# A minibinder against Mycoplasma L-threonylcarbamoyladenylate synthase

An arginine in a loop of Mycoplasma L-threonylcarbamoyladenylate synthase offered a binder both a backbone for hydrogen bonding and a long side chain for packing. Beside it lay strands bearing isoleucines among charged and polar residues. A helical minibinder of 70 residues was edited against this site.

Target sequence: MLKNHEENKAIELLKQNKIIILPTDTIYGLSAVYSLENERQINKIKKADLNKRLIILISSLDQLKDLDIVDQTDKELLLSDQPTTVIFKTKDSSVAVRLVKRQDIKNIINTVGPIISTSVNFHKFEPLKTKIDLENFNKDIVVFFDKELNGSASRIYDSINKKYIR

Starting binder: QEFIVRRYIGTLSNPELKAMAEAIFREAREKGSPEIIDELMTALFLYMYGADDDELRERLEAALRKVRAQ

Predicted starting complex, target first:
């Protein structure tokens, strides 16, 4: 787990609207406070389609109120022991949300609000896992490393069409 | 639901994949095939949230074959 001073530094950088690398319950993620501009910037760094959407990490179900979701009936799936991403309908589009379980990252998200997260890689490459590879990905991005993570992709529930799609 | 499909087709950057998705959507609507619209929506969601162009192409090609077999 990250130490208290590392949590505080991550909070400081996120509040400055910086992109950082954080551990998650599954793999390391390029992370920023949720906004469409931050999604675009992360996609640019990854050399991915600028219009791709990123998973939003939340610390509690109460944070769903910040995401303009029109129907939250399936929100309890976020509490599943198995890593689960839920796609919710918004007024104009959709958002994909996952509840973080590791307490150090919950503390950060509690303080800064929902954050976006995606794998640390260029488009079509495998996610980076080692401290050295994560630090070498982009010299301008601060890495918060505690241990190697080898989690698998979460399952994905489409709450608009009421089915698992992955 | 069709609103979301149109929105995500419109955001595709690859013109070949965009044209294929548009064809699937138009033809599935003409033939009254909501199951193929669901397959299209699934492909678009998976692409928007992480899948690459190759996976999107594979899913679109499968959906196109299904709609044209009807």
């Amino acid at each position: 787990m990250l130490k208290n001073h590392e949590e505080n530094k991550a909070i400081e950088l996120l509040k400055q609207n910086k992109i950082i690398i954080l551990p998650t319950d599954t793999i390391y993620g390029l992370s920023a406070v949720y906004s469409l501009e931050n999604e675009r910037q992360i996609n640019k760094i990854k050399k991915a389609d600028l219009n791709k959407r990123l998973i939003i990490l939340i610390s509690s179900l109460d944070q769903l109120k910040d995401l303009d979701i029109v129907d939250q009936t399936d929100k309890e799936l976020l509490l599943s022991d198995q890593p689960t991403t839920v796609i919710f309908k918004t007024k104009d589009s959709s958002v994909a949300v996952r509840l973080v379980k590791r307490q150090d990252i919950k503390n950060i998200i509690n303080t800064v609000g929902p954050i976006i997260s995606t794998s640390v890689n260029f488009h079509k490459f495998e996610p980076l896992k080692t401290k050295i590879d994560l630090e070498n990905f982009n010299k301008d991005i601060v890495v918060f490393f505690d241990k190697e993570l080898n989690g698998s992709a979460s399952r994905i529930y489409d709450s608009i069409n009421k089915k698992y799609i992955r | 639901q069709e609103f979301i499909v149109r929105r995500y087709i419109g955001t595709l950057s690859n013109p070949e994949l965009k044209a294929m998705a548009e064809a699937i959507f138009r033809e599935a609507r003409e033939k009254g095939s909501p199951e193929i619209i669901d397959e299209l929506m699934t492909a678009l969601f998976l692409y928007m949230y992480g899948a690459d162009d190759d996976e999107l192409r594979e899913r679109l090609e499968a959906a196109l074959r299904k709609v044209r077999a009807q």

All structures and outcomes were computed predictions, and none was tested by experiment. In each round, a script chose edits to the incumbent, the best design so far.

## Round 1: D38Y+F45W

Binder Asp38 grazed target Asn161 and Lys163, while binder Phe45 rested on Ile87, Asp158 and Ile160. Predicted affinity fell sharply. Both new rings gained hydrogen bonds, but binder Ile4, Met41 and Thr42 lost contacts, suggesting that the added bulk displaced its neighbors.

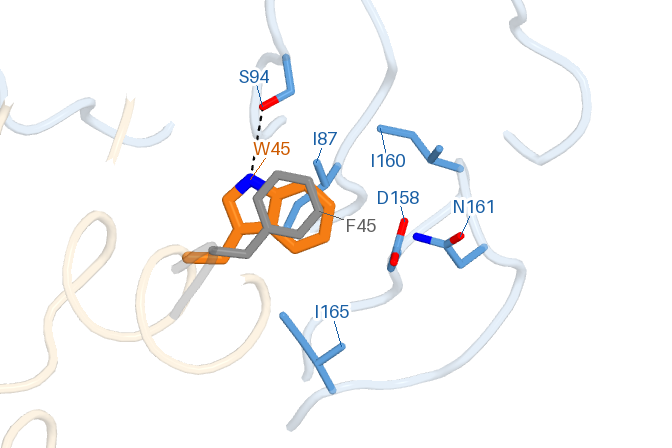
F45W near target Ile87, Ser94, Asp158 and Ile160, with the old side chain gray, the new one orange and target residues blue. These views use one predicted model apiece and draw its polar contacts as dashes; only those that persist from model to model count as bonds in the text.

## Round 2: F45H+D54A

Binder Phe45 lay against the target's strands, and binder Asp54 formed a salt bridge with Lys124. The variant ranked about level and was set aside. His45 kept target Ile87 and hydrogen-bonded to Asp158, perhaps offsetting the lost salt bridge and Ile160 packing.

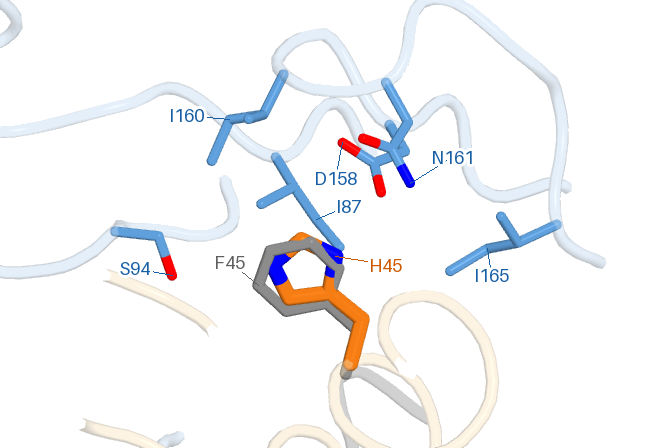
F45H among target Ile87, Asp158 and Ile160.

## Round 3: F3A+T11I

Binder Phe3 touched target Asp92, and binder Thr11 met Asn51 through packing and a backbone hydrogen bond. Predicted affinity rose, and both edits were kept. Ala3 released target Asp92, Ile11 held Asn51, and binder Ile4 gained Ser93. The first helix may have settled better, though neither edit was tested alone.

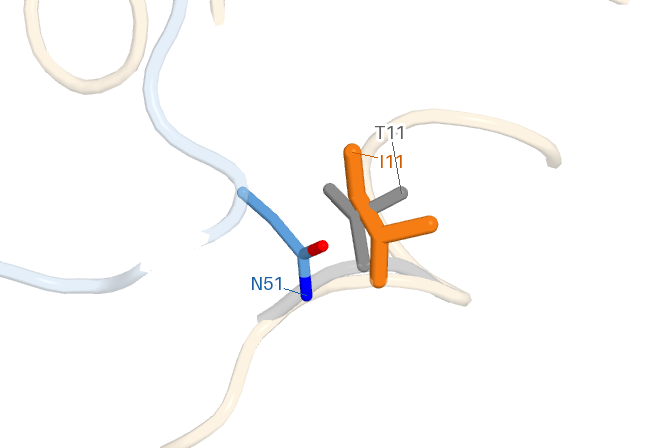
T11I beside target Asn51.

## Round 4: I4F+Y47L+D52N

Binder Ile4 lay against target Lys89 and Ser93, Tyr47 hydrogen-bonded to target Asp49 and leaned on Lys52, and Asp52 touched target Lys124. The design came out far behind in the prediction. Phe4 kept the same partners, but Leu47 and Asn52 largely disengaged. Binder Ile11 and Ser13 also lost hydrogen bonds, suggesting a looser hold on the target's Asp49 loop.

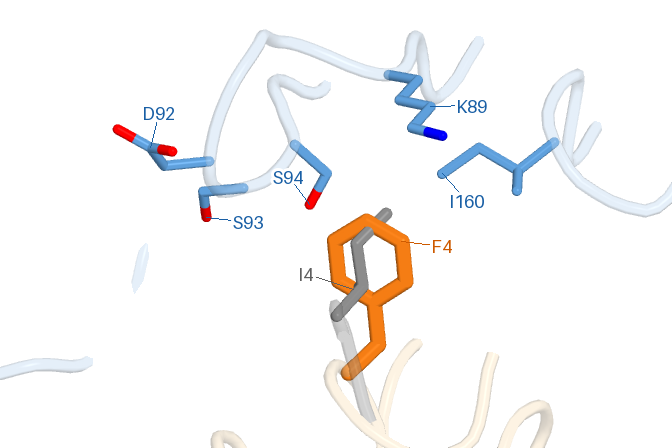
I4F near target Lys89 and Ser93.

## Round 5: Y47R+D52E

Binder Tyr47 spanned target Asp49 and Lys52, while Asp52 rested on target Lys124. The pair ranked lower. Glu52 kept its contact, and Arg47 formed a salt bridge with target Asp49 but brought positive charge close to Lys52. That repulsion, and another between binder Arg59 and target Arg166, may have outweighed the gains.

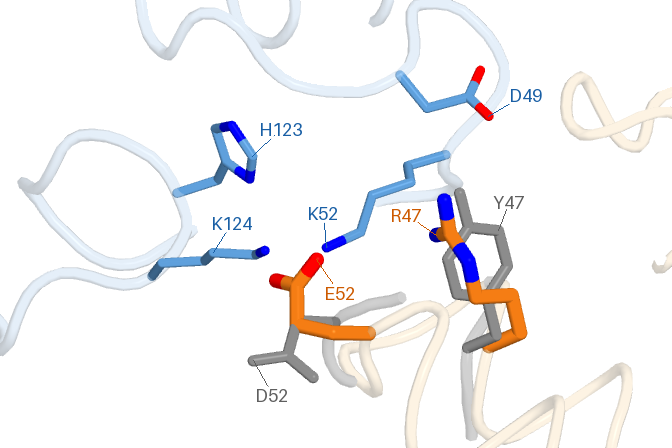
Y47R+D52E with target Asp49, Lys52 and Lys124.

## Round 6: D38Y+T42W

Binder Asp38 skimmed the site's edge, and Thr42 hydrogen-bonded to target Lys163 while touching Ile165. Predicted affinity dropped steeply. Tyr38 found little to touch, Trp42 traded the hydrogen bond for packing, and binder Met41 and Phe45 left target Ile160. Large rings probably disturbed the seating of this helix.

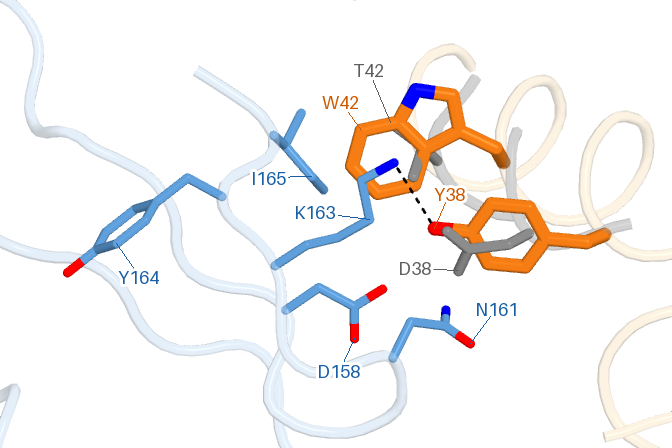
D38Y+T42W near target Asn161, Lys163 and Ile165.

## Round 7: I4V+R7H+D38P

Binder Ile4 and Arg7 both touched target Ser93, while Asp38 only brushed target Asn161 and Lys163. This variant ranked higher and became the incumbent. Val4 added target Ile160, His7 hydrogen-bonded to Ser93, and Pro38 settled against Asn161. Compact side chains plausibly allowed a closer fit, despite the loss of binder Asp54's salt bridge.

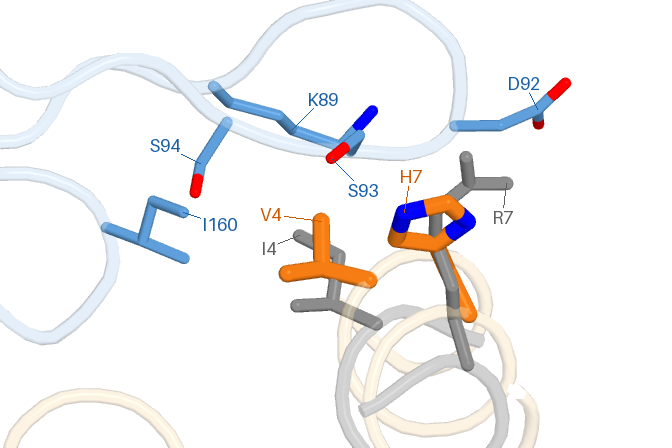
I4V+R7H beside target Lys89, Ser93 and Ile160.

## Round 8: I11Q+T42E+Y47W

Binder Ile11, Thr42 and Tyr47 engaged target Asn51, Lys163 and Asp49, respectively. Predicted affinity fell. Gln11 preserved its contacts and Glu42 gained a salt bridge, but Trp47 packed against target Asp49 without the former hydrogen bond. That loss, with binder Tyr8's departure from target Arg53, offered a possible explanation.

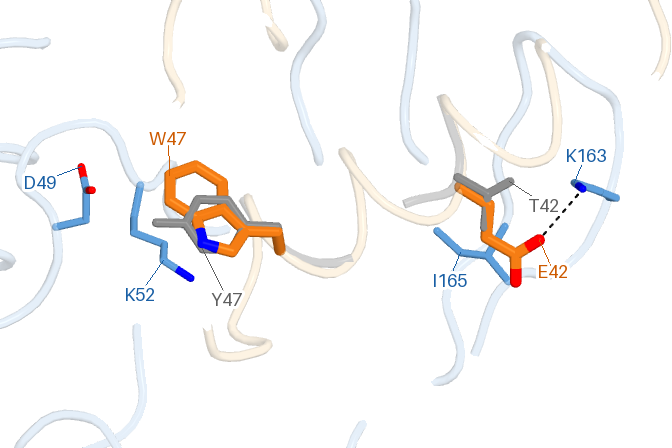
T42E+Y47W with target Asp49, Lys52, Lys163 and Ile165.

## Round 9: Q1S+M41L

Binder Gln1 and Met41 both rested on target Ile160, and Gln1 hydrogen-bonded to Asn161. The edits came out ahead in the prediction and were carried forward. Both new residues made only glancing contact, while binder Phe45 regained target Ile160. They may have made room for that ring.

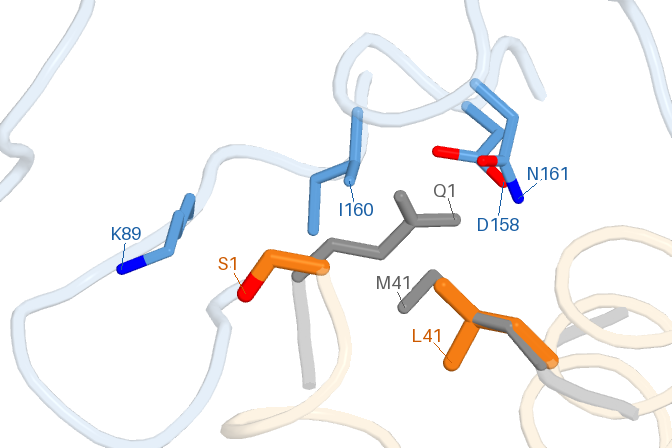
Q1S+M41L near target Lys89, Ile160 and Asn161.

## Round 10: A51F+D52E

In a binder loop, Ala51 made a backbone hydrogen bond to target Lys52, and Asp52 touched target Lys124. Predicted affinity was essentially unchanged, so the incumbent stayed. Phe51 reached target Ile55, Ile156 and Arg166 as both old contacts vanished, apparently an even exchange.

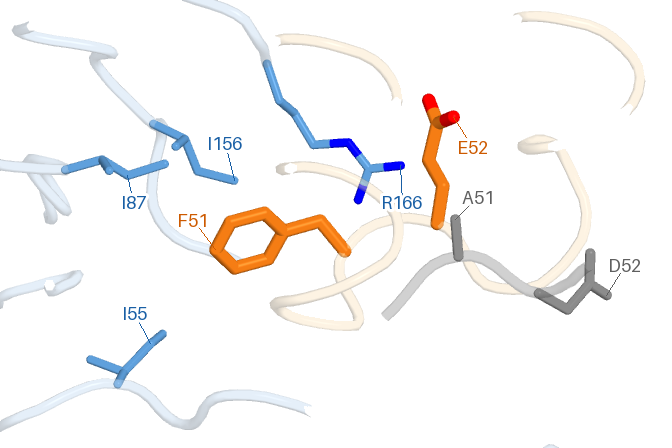
A51F+D52E near target Ile55, Ile156 and Arg166, with the old binder overlaid on the new pose.

## Round 11: I11L+Y47R+Y49W

Binder Ile11 and Tyr47 held the target's Asp49 loop. Binder Tyr49 nestled among target Arg53, Leu54, Ile87 and Ala96, hydrogen-bonding to the alanine's backbone. The combination ranked lower. Leu11 kept its contacts, and Trp49 stayed in the pocket, bonding to target Leu54's backbone instead. Arg47 again approached target Lys52, so repulsion was a plausible cause.

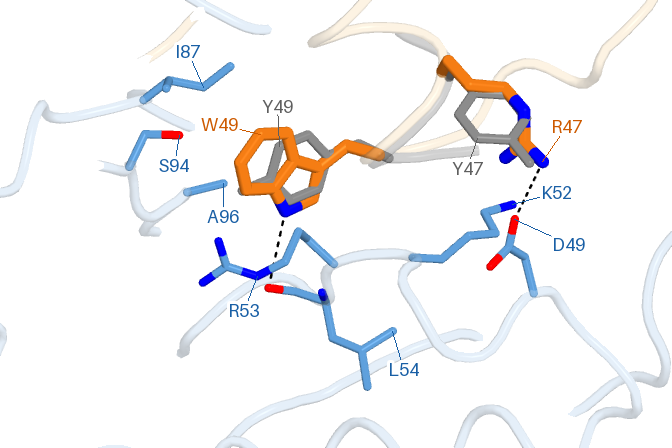
Y47R+Y49W among target Asp49, Lys52, Arg53, Leu54 and Ala96.

## Round 12: T42I+L46R+Y49N

Binder Thr42 and Leu46 covered target Ile165, and Tyr49 filled its pocket. A large fall in predicted affinity followed. The binder adopted a different pose, with Ile42 and Arg46 disengaged and Asn49 just reaching target Lys47. Removing the ring while charging a hydrophobic position probably undermined the original arrangement.

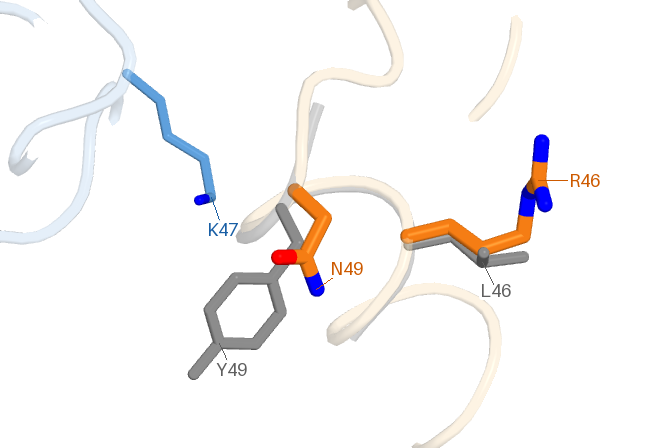
L46R+Y49N and target Lys47, with the old binder overlaid on the new pose.

## Round 13: L41M+T42I+L46V

Binder Leu41 grazed target Ile160, Thr42 bonded to target Lys163, and Leu46 lay on target Ile165. The result was a near tie in the prediction, and the incumbent remained. All three replacements packed against those partners, suggesting tolerance for moderate hydrophobic side chains. T42I alone therefore seemed an unlikely cause of the previous fall.

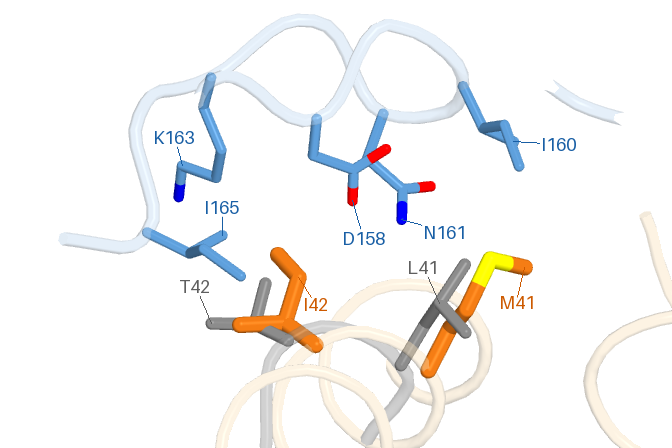
L41M+T42I beside target Ile160, Lys163 and Ile165.

## Round 14: V4A+L41V+F45Y

Binder Val4 touched target Lys89, Ser93 and Ile160, Leu41 was peripheral, and Phe45 spanned target Ile87, Ser94, Asp158, Ile160 and Ile165. The variant ranked far lower. Ala4 lost contact, Val41 stayed marginal, and Tyr45 relinquished target Ser94 and Ile160. Alanine was probably too short, and the added hydroxyl may have shifted the ring.

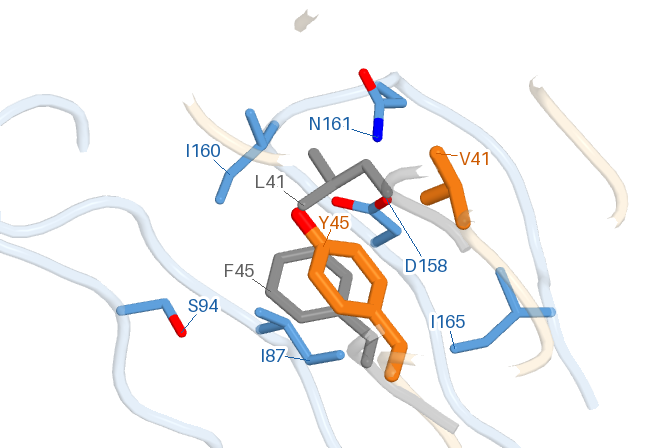
L41V+F45Y near target Ile87, Asp158, Ile160 and Ile165.

## Round 15: A3V+L41Y+G50Y

Binder Ala3, Leu41 and Gly50 lightly brushed target Asp92, Ile160 and Lys52, respectively. Predicted affinity fell a long way. Every replacement gained packing, with Tyr50 reaching target Ile55, Ile156 and Arg166, yet binder Phe45 and Met48 lost contacts. Growth at the rim, or the loss of glycine's flexibility, may have strained the center.

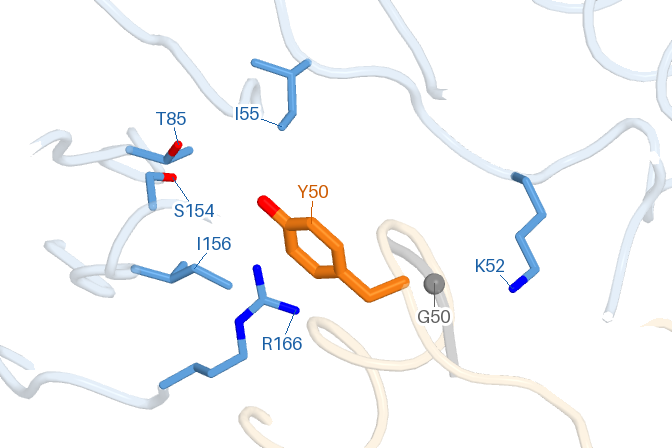
G50Y with target Lys52, Ile55, Ile156 and Arg166.

## Round 16: Y8R+L46T

Binder Tyr8 lay against target Arg53 and hydrogen-bonded to it, Ser93 and Ser94, while Leu46 covered target Ile165. The prediction put this pair far behind. Arg8 kept the Ser93 bond but faced target Arg53 with like charge, and Thr46 scarcely reached Ile165. Both repulsion and lost packing likely contributed.

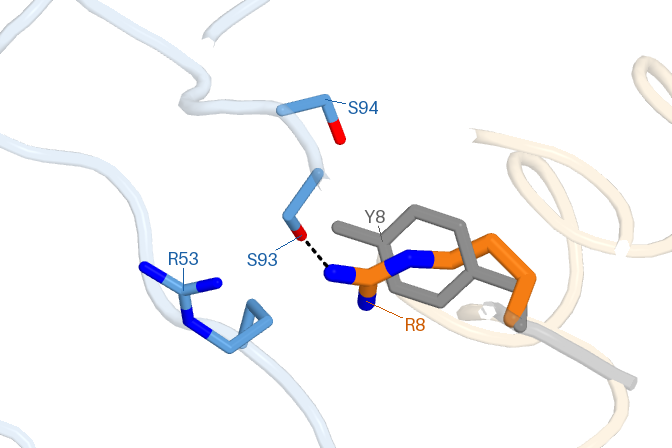
Y8R beside target Arg53, Ser93 and Ser94.

## Round 17: Y8H+I11H+D52Y

Binder Tyr8 linked target Arg53 to the serines, Ile11 touched target Asn51, and Asp52 met target Lys124. The design ranked lower. His11 preserved its contacts, Tyr52 had no steady partner, and His8 retained only target Ser94. Histidine was perhaps too short to maintain tyrosine's network.

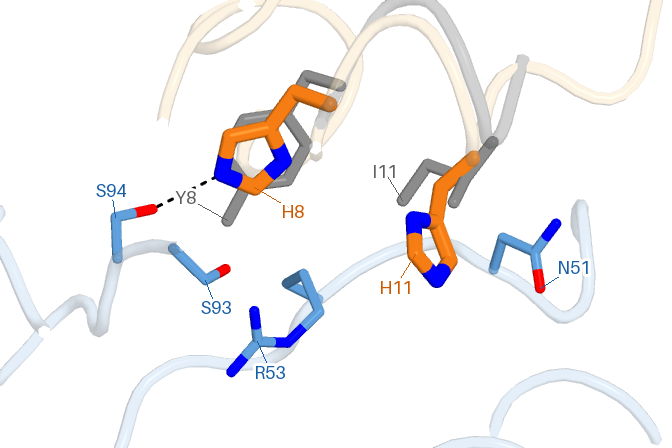
Y8H+I11H near target Asn51, Arg53, Ser93 and Ser94.

## Round 18: A3S+V4R+F45Y

Binder Ala3 skimmed target Asp92, Val4 rested on target Lys89, and Phe45 sat among the target's isoleucines. Predicted affinity fell heavily. Ser3 made no lasting contact, Arg4 placed positive charge beside target Lys89, and Tyr45 again lost Ile160, along with Ile87 and Ser94. Repulsion and poorer ring packing were plausible causes, as was the loss of hydrogen bonds from binder Tyr8.

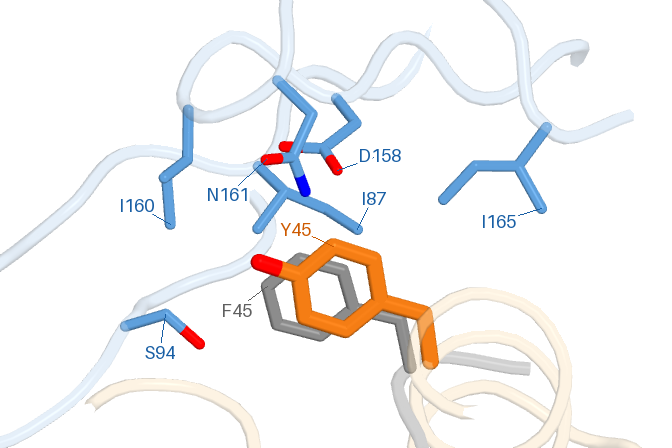
F45Y among target Ile87, Ser94, Ile160 and Ile165.

## The resulting design

The best design came from round 9. It carried Q1S+F3A+I4V+R7H+T11I+D38P+M41L and ranked far higher than the start, with a confidently predicted interface.

Final binder: SEAVVRHYIGILSNPELKAMAEAIFREAREKGSPEIIPELLTALFLYMYGADDDELRERLEAALRKVRAQ

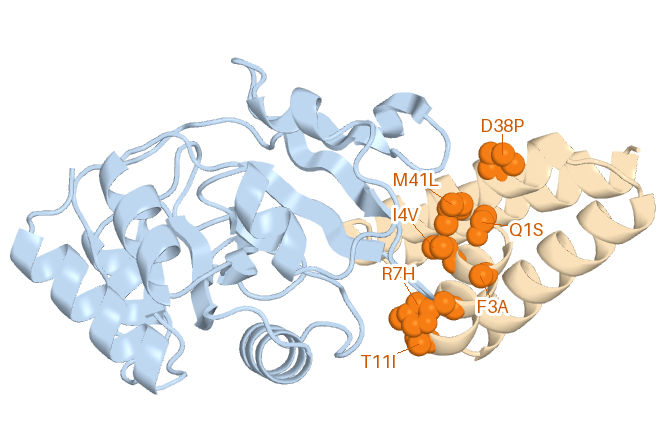
The final complex, with the target pale blue, the binder pale orange and side chains differing from the start as orange spheres.

## What this target wants from a binder

The predictions favored keeping the binder's aromatic core: Phe45 on the target's isoleucines, Tyr49 in the pocket by target Ala96, Tyr8 between target Arg53 and the serines, and Tyr47 across target Asp49 and Lys52. Each tyrosine combined packing with hydrogen bonding, and backbone bonds from binder Ile11, Met48 and Ala51 also held the target's loop.

Around that core, they favored compact residues such as Val4, His7 and Pro38, and tolerated moderate hydrophobic side chains at binder positions 41, 42 and 46. Designs ranked lower with large rings at 38, 41 or 42, tyrosine or tryptophan at 45, or arginine facing target Lys52, Arg53 or Lys89. Because edits always came in groups, these preferences remained inferences, but new contacts at the rim repeatedly failed to make up for a disturbed core.